Nanobody design against an ASCH domain-containing protein

The target is an ASCH domain-containing protein from Xanthocytophaga.

Target sequence: MILTFSKPEFIDKITQGSKIHTIRQDFSNRWKPGRKIDFWLGNPRHTTSHPYAFNQAVCHGTEYIAITRSSEHKVGYVVTVSQDGTTWKLLTPAQTRQLAHNDGLTTEEFYCWFLTDSENFFGKIIHWTQHRYSN

Starting nanobody, numbered sequentially along the chain: QVQLVESGGGLVQAGGSLRLSCTASGRDRNFYFMAWFRQAPGKEREFLATVFLGYNSPYYMDSVKGRFTISRDKGKNTVYLQMDSLKPEDTAVYYCTAPVDDEDFTTYWGQGTQVTVSS

Backbone model:
């Protein structure tokens, strides 16, 4: 299955292992352990952008993630995670910074990426390592 | 403590509709979102939909998107699941759930309401 990225800097971060997951909605529930990942810069269906594949991995599973704006927190948002949606864990500020870094973003970039056009985001963390947040 | 109470289940023919309600109560508690799950006999719980209470921002799994609508009554801390075009495979116990902003971030569950869809 294809994961598309728009940020060229993710090529090096994925290849070097500093970006170890991505966050997508996955409402069709397509990402499962053992699923092959083809990493692309640009959309392969939009050939005028000159899209290309740059790496491969295997999905190790997913976690649910809910991201919400919050004026009560210095970073301006809160993150909750769940293995299967049955129990949820609120991440500390330190854990939130680590999650953003593992997604290849600063905490400020993470806010802008998920919350600029919406007050919240709900989706899945798609893992290609064994790292987990909901433990 | 927090209490969640589901209602509105019942028996309906295929193609029919039901509206489920979930009322949350609990003093000095904040909810980030409320969600609906279902569990059919012999199956694991299935996540269906969630809504963020501060912003009325619904999210749906594709298995129910376009047939089910989650909504809330801001004044009553109540969440609804409108279920349309019901199918026999929708037969299950439907649960509402909410994580509470407390020291442990405890997830509360209702007792469930039975939905039975006959062909």
């Amino acid at each position: 299955m294809i994961l598309t990225f728009s940020k060229p800097e993710f090529i090096d971060k994925i290849t070097q292992g500093s970006k170890i997951h991505t966050i997508r909605q996955d409402f069709s529930n397509r990402w499962k352990p053992g699923r092959k990942i083809d990493f692309w810069l640009g959309n392969p269906r939009h050939t005028t952008s000159h899209p290309y594949a740059f790496n491969q991995a295997v999905c190790h599973g997913t976690e649910y993630i809910a991201i919400t704006r919050s004026s009560e927190h210095k970073v301006g948002y809160v993150v909750t995670v769940s293995q299967d949606g049955t129990t949820w864990k609120l991440l500390t500020p330190a854990q939130t910074r680590q999650l953003a870094h593992n997604d290849g973003l600063t905490t400020e970039e993470f806010y802008c990426w998920f919350l600029t056009d919406s007050e919240n985001f709900f989706g899945k963390i798609i893992h290609w390592t064994q790292h987990r947040y909901s433990n | 403590q927090v209490q969640l109470v589901e209602s509105g289940g019942g028996l309906v023919q295929a193609g029919g509709s039901l509206r489920l309600s979930c009322t949350a109560s609990g003093r000095d508690r904040n909810f980030y979102f409320m969600a609906w799950f279902r569990q059919a006999p012999g199956k694991e719980r299935e996540f269906l939909a969630t809504v963020f209470l501060g912003y009325n921002s619904p999210y749906y799994m594709d298995s129910v998107k376009g047939r089910f609508t989650i909504s809330r009554d801001k004044g009553k801390n109540t969440v609804y699941l409108q279920m349309d075009s019901l199918k026999p495979e929708d037969t299950a116990v439907y649960y509402c759930t909410a994580p509470v902003d407390d020291e442990d971030f405890t997830t509360y569950w209702g007792q469930g309401t039975q939905v039975t869809v006959s062909s």

All structures and binding outcomes here are computational predictions, and none comes from an assay.

Round 1. The binder's CDR2 takes T to F at position 50, F to V at position 52 and Y to I at position 59. The variant is predicted to engage the target less strongly than the running best, the starting design. All three original residues rest against the target's F122, and Y59 also hydrogen bonds to the target's N120. No reliable pose emerges, so the new contacts are unknown. Disrupting this aromatic cluster is a plausible cause, though the substitutions cannot be judged separately.

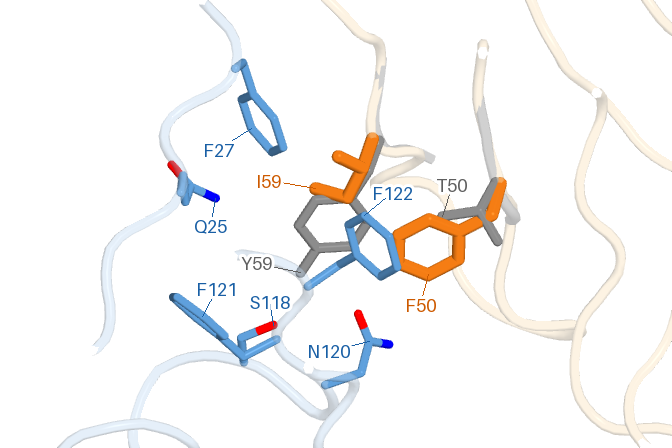
Y to I at position 59 and T to F at position 50, overlaid on the starting pose near target F27, N120, F121 and F122, with old side chains gray, new ones orange and target residues blue. Each close-up shows one of several predicted models, with close polar atoms joined by dashes; the description keeps to bonds found in a majority of the models.

Round 2. With S to H at position 57 and T to Y at position 107, affinity is estimated to be lower than that of the running best. The binder's S57 hydrogen bonds to the target's N120, and its T107 to the backbone of the target's W88. Rings may fit poorly where small hydroxyl-bearing residues sit, but the variant's placement is too uncertain to tell.

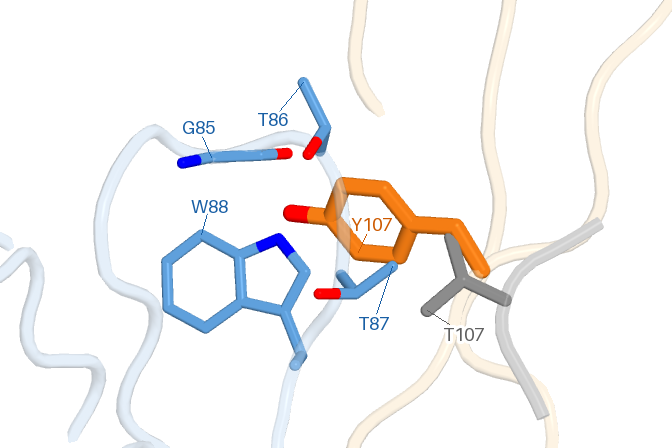
T to Y at position 107, overlaid on the starting pose near target T86, T87 and W88.

Round 3. For F to P at position 52, Y to S at position 55 and F to L at position 105, the computed result is a loss in binding relative to the running best. The binder gives up rings that touch the target's A66, N120 and F122 (F52), its T68 and E119 (Y55), and its T80, W88, K89 and L90 (F105). With no dependable pose, it is unclear which change matters.

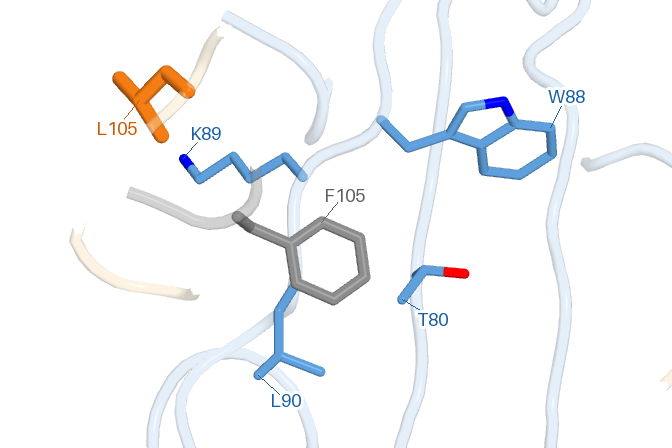
F to L at position 105, overlaid on the starting pose near target T80, W88, K89 and L90.

Round 4. The verdict on Y to N at position 32 with Y to A at position 55 is reduced predicted binding. The binder's Y32, in CDR1, lies against the target's V78, a nonpolar contact that a short, polar asparagine would be expected to make poorly. That remains an inference, since Y55 changes too and the complex is not modelled with confidence.

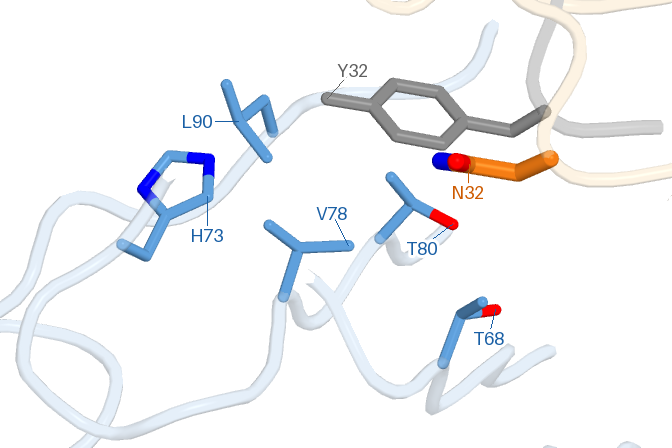
Y to N at position 32, with target T68, V78, T80 and L90.

Round 5. A variant with T to L at position 50, F to I at position 52 and Y to G at position 59 is predicted to engage the target less strongly than the running best. It too lacks a trustworthy pose. As in round 1, the binder loses both rings beside the target's F122 and the tyrosine's hydrogen bonds to target N120, which suggests that aliphatic bulk at positions 50 and 52 does not compensate.

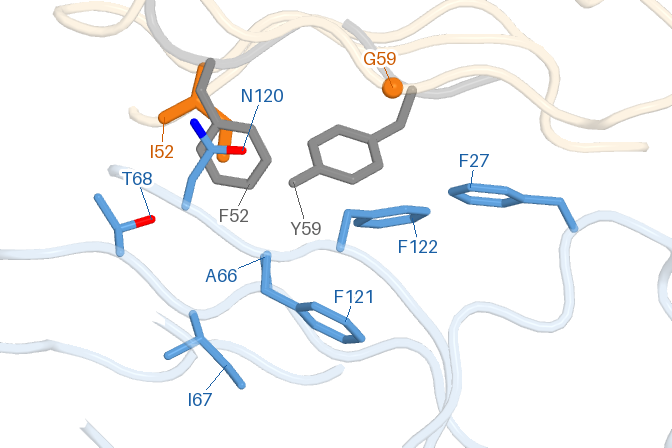
F to I at position 52 and Y to G at position 59, with target F27, A66, N120 and F122.

Round 6. With Y to R at position 55 and F to L at position 105, estimated affinity falls below that of the running best. Arginine could in principle pair with the target's E119, and leucine keeps a nonpolar side chain near the target's L90. No settled pose shows either interaction, and the contacts do not explain the loss.

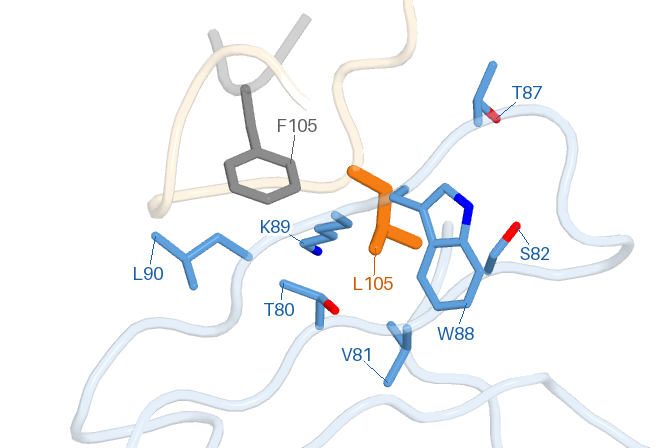
F to L at position 105, overlaid on the starting pose near target T80, W88, K89 and L90.

Round 7. For F to I at position 33 alone, the computed result is a loss in binding relative to the running best, which is still the starting design. The binder's F33 touches the target's A66 and W88, whereas the isoleucine variant cannot be placed reliably. Both side chains are hydrophobic, so the site probably depends on the ring's flat shape and reach.

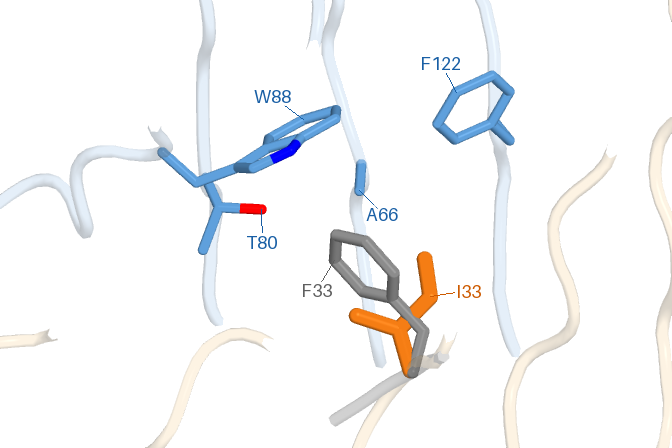
F to I at position 33, overlaid on the starting pose near target A66 and W88.

Round 8. The verdict on P to V at position 99 with D to T at position 104, both in CDR3, is greatly improved predicted binding. The binder's P99 only grazes the target's W88, while V99 packs against it. Position 104 makes no lasting contact before or after. Elsewhere, the binder's Y32 gains packing and a hydrogen bond with target T68, and its F33 loses target A66. Better nonpolar contact with the tryptophan is an appealing explanation, but removing a proline and a negative charge could also reshape the loop. Both substitutions enter the running best, with the credit undivided.

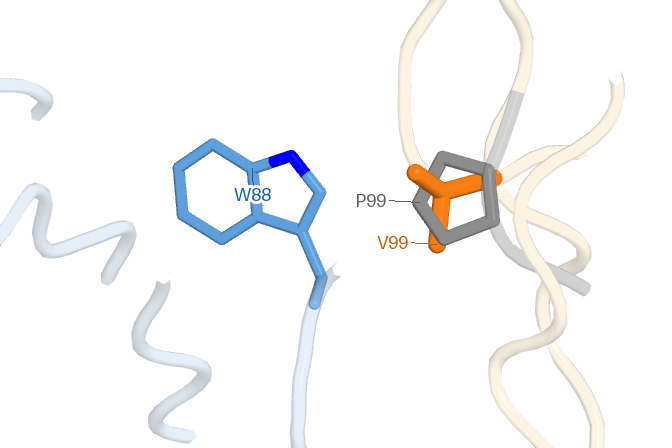
P to V at position 99, with target W88.

Round 9. The variant with Y to G at position 55 is predicted to engage the target about as strongly as the running best. The tyrosine's contacts with target T68 and E119 give way to a glancing touch on target N120, and the binder's S57 loses its hydrogen bond to that residue. These interactions appear dispensable in this background. The running best keeps Y55.

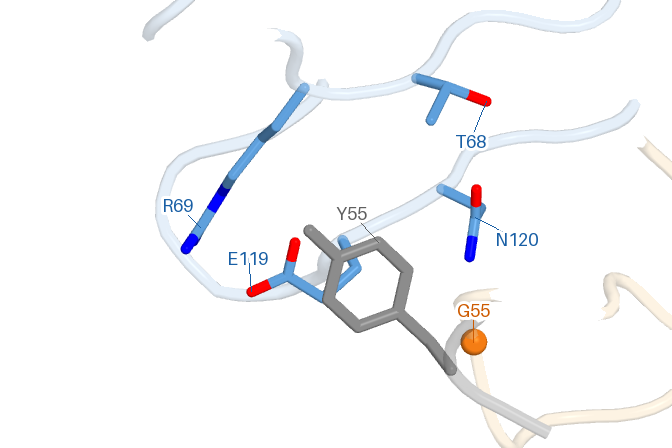
Y to G at position 55, with target T68, E119 and N120.

Round 10. With F to A at position 105, affinity is estimated to be higher than that of the running best. The binder's F105 at this stage covers the target's V78, T80 and L90, and alanine retains only L90. However, the binder's Y32 trades its interactions with target T68 for packing on V78 and L90, and its F33 regains target A66. The small side chain may make room for Y32 on this nonpolar patch. Leucine, tried only with other changes on the starting design, offers no clean comparison. A105 is carried forward.

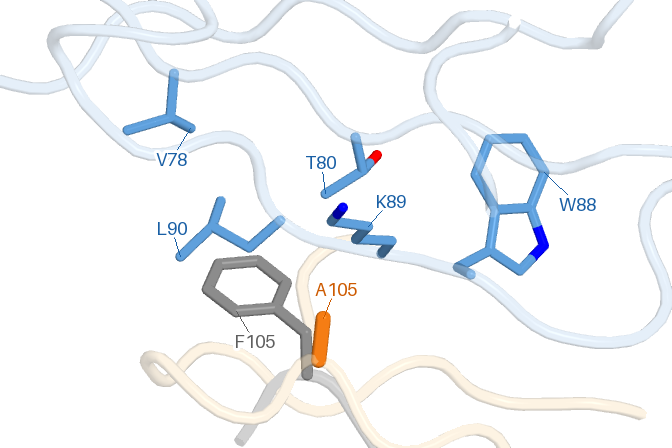
F to A at position 105, with target V78, T80 and L90.

Round 11. For Y to E at position 59, the computed result is a loss in binding relative to the running best. The tyrosine lies against the target's F27, N120, F121 and F122 and hydrogen bonds to the N120 backbone, while glutamate keeps only F27. The binder's S57 also loses its bond to target N120, and new packing of binder F37 on target Y64 and binder T107 on target W88 does not make up the difference. A carboxylate seems ill suited here, as it neither covers aromatic surface well nor normally donates a hydrogen bond.

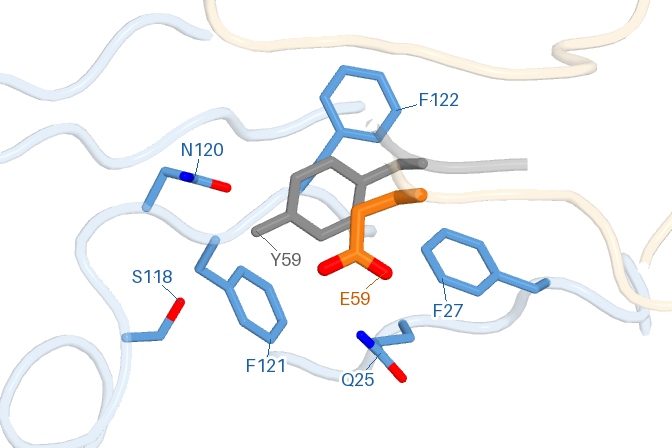
Y to E at position 59, with target F27, N120, F121 and F122.

Round 12. The verdict on N to S at position 30 with T to E at position 106 is reduced predicted binding. Neither binder position touches the target consistently, before or after, so the contacts leave this result unexplained.

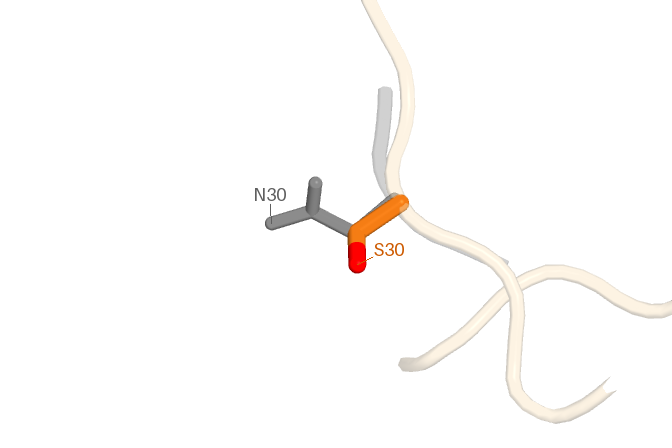
N to S at position 30, with no target residue close enough to be drawn.

Round 13. A variant with G to S at position 54, S to T at position 57 and P to A at position 58 is predicted to engage the target more strongly than the running best. The binder's T57 preserves the hydrogen bond to target N120, and positions 54 and 58 remain without stable contacts. No new interaction accounts for the gain, although replacing glycine and proline could alter the backbone preferences of CDR2. The three substitutions join the running best as a group.

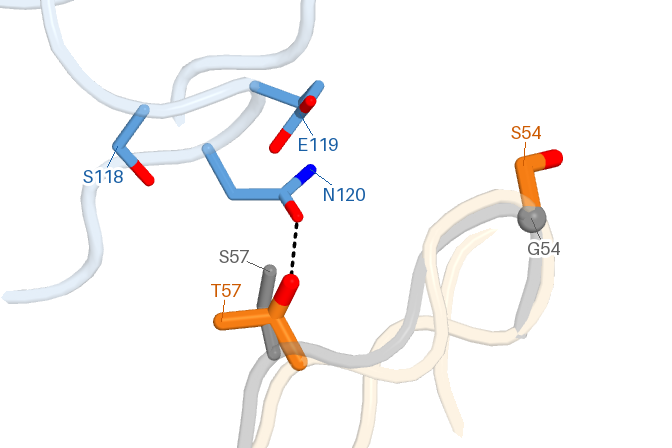
S to T at position 57 and G to S at position 54, with target S118, E119 and N120.

Round 14. With F to T at position 52, affinity is estimated to be far lower than that of the running best. Threonine stays against the target's N120 and adds a hydrogen bond to it, but loses the ring's contacts with target A66 and F122. The binder's Y32 also leaves target L90. This isolated substitution suggests that nonpolar coverage here is worth much more than an extra polar bond.

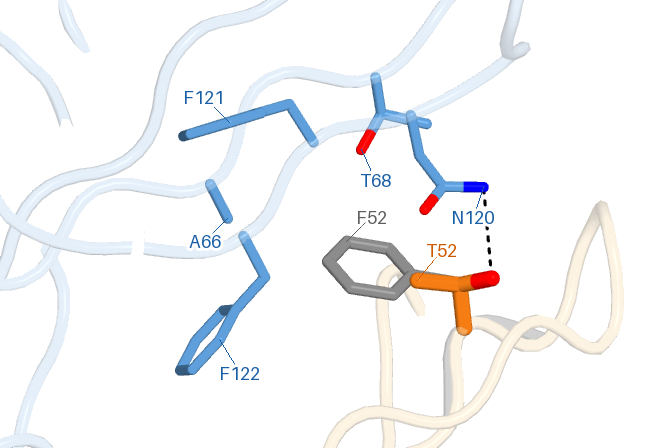
F to T at position 52, with target A66, N120 and F122.

Round 15. For F to Y at position 33 with F to H at position 52, the computed result is a large loss in binding relative to the running best, with no credible pose. Both substitutions retain a ring but add polarity where the binder's phenylalanines meet the target's A66, W88 and F122. Burying polar groups without partners may be costly, though either change could be responsible.

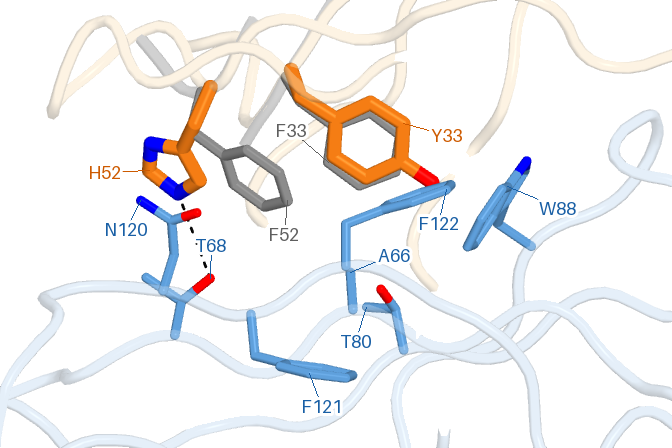
F to H at position 52 and F to Y at position 33, with target A66, W88, N120 and F122.

The overall best is the round 13 design, carrying S54, T57, A58, V99, T104 and A105. It is predicted to bind far better than the starting nanobody, with a confidently modelled interface.

Final sequence: QVQLVESGGGLVQAGGSLRLSCTASGRDRNFYFMAWFRQAPGKEREFLATVFLSYNTAYYMDSVKGRFTISRDKGKNTVYLQMDSLKPEDTAVYYCTAVVDDETATTYWGQGTQVTVSS

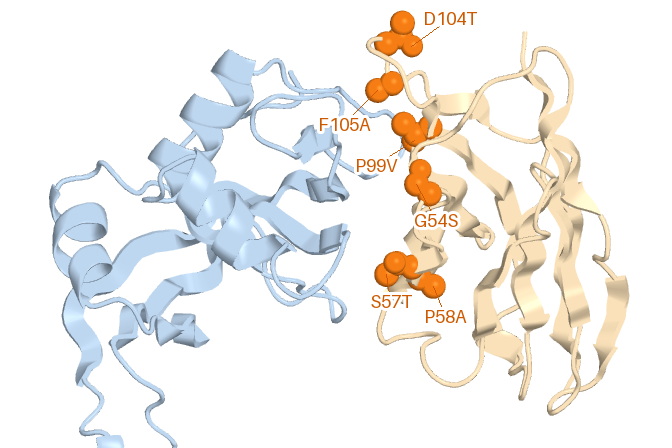
The final complex, with the target pale blue, the binder pale orange and side chains that differ from the start as orange spheres.

The predictions favor a binder that covers this target's aromatic and nonpolar surface with well-fitted rings. The clearest cases are phenylalanine at binder position 52, against target A66 and F122, phenylalanine at 33, against target A66 and W88, and tyrosine at 59, which meets target F27, F121 and F122 and bonds to the N120 backbone. In CDR3, they favor alanine at 105, apparently leaving room for binder Y32 on target V78, T80 and L90, and valine at 99 against target W88, tested only together with T104.

Small hydroxyl-bearing residues at binder positions 57 and 107 supply hydrogen bonds to target N120 and the W88 backbone, while the ring at 55 appears optional. The binder's framework also contributes, with F47 on target Y64 and F122, and D62 and W109 bonding to the backbone of target F27 and T86 respectively, though these positions are untested. The predictions weigh against trading the rings at binder positions 33, 52 and 59 for smaller, aliphatic or more polar side chains, even when doing so adds a hydrogen bond.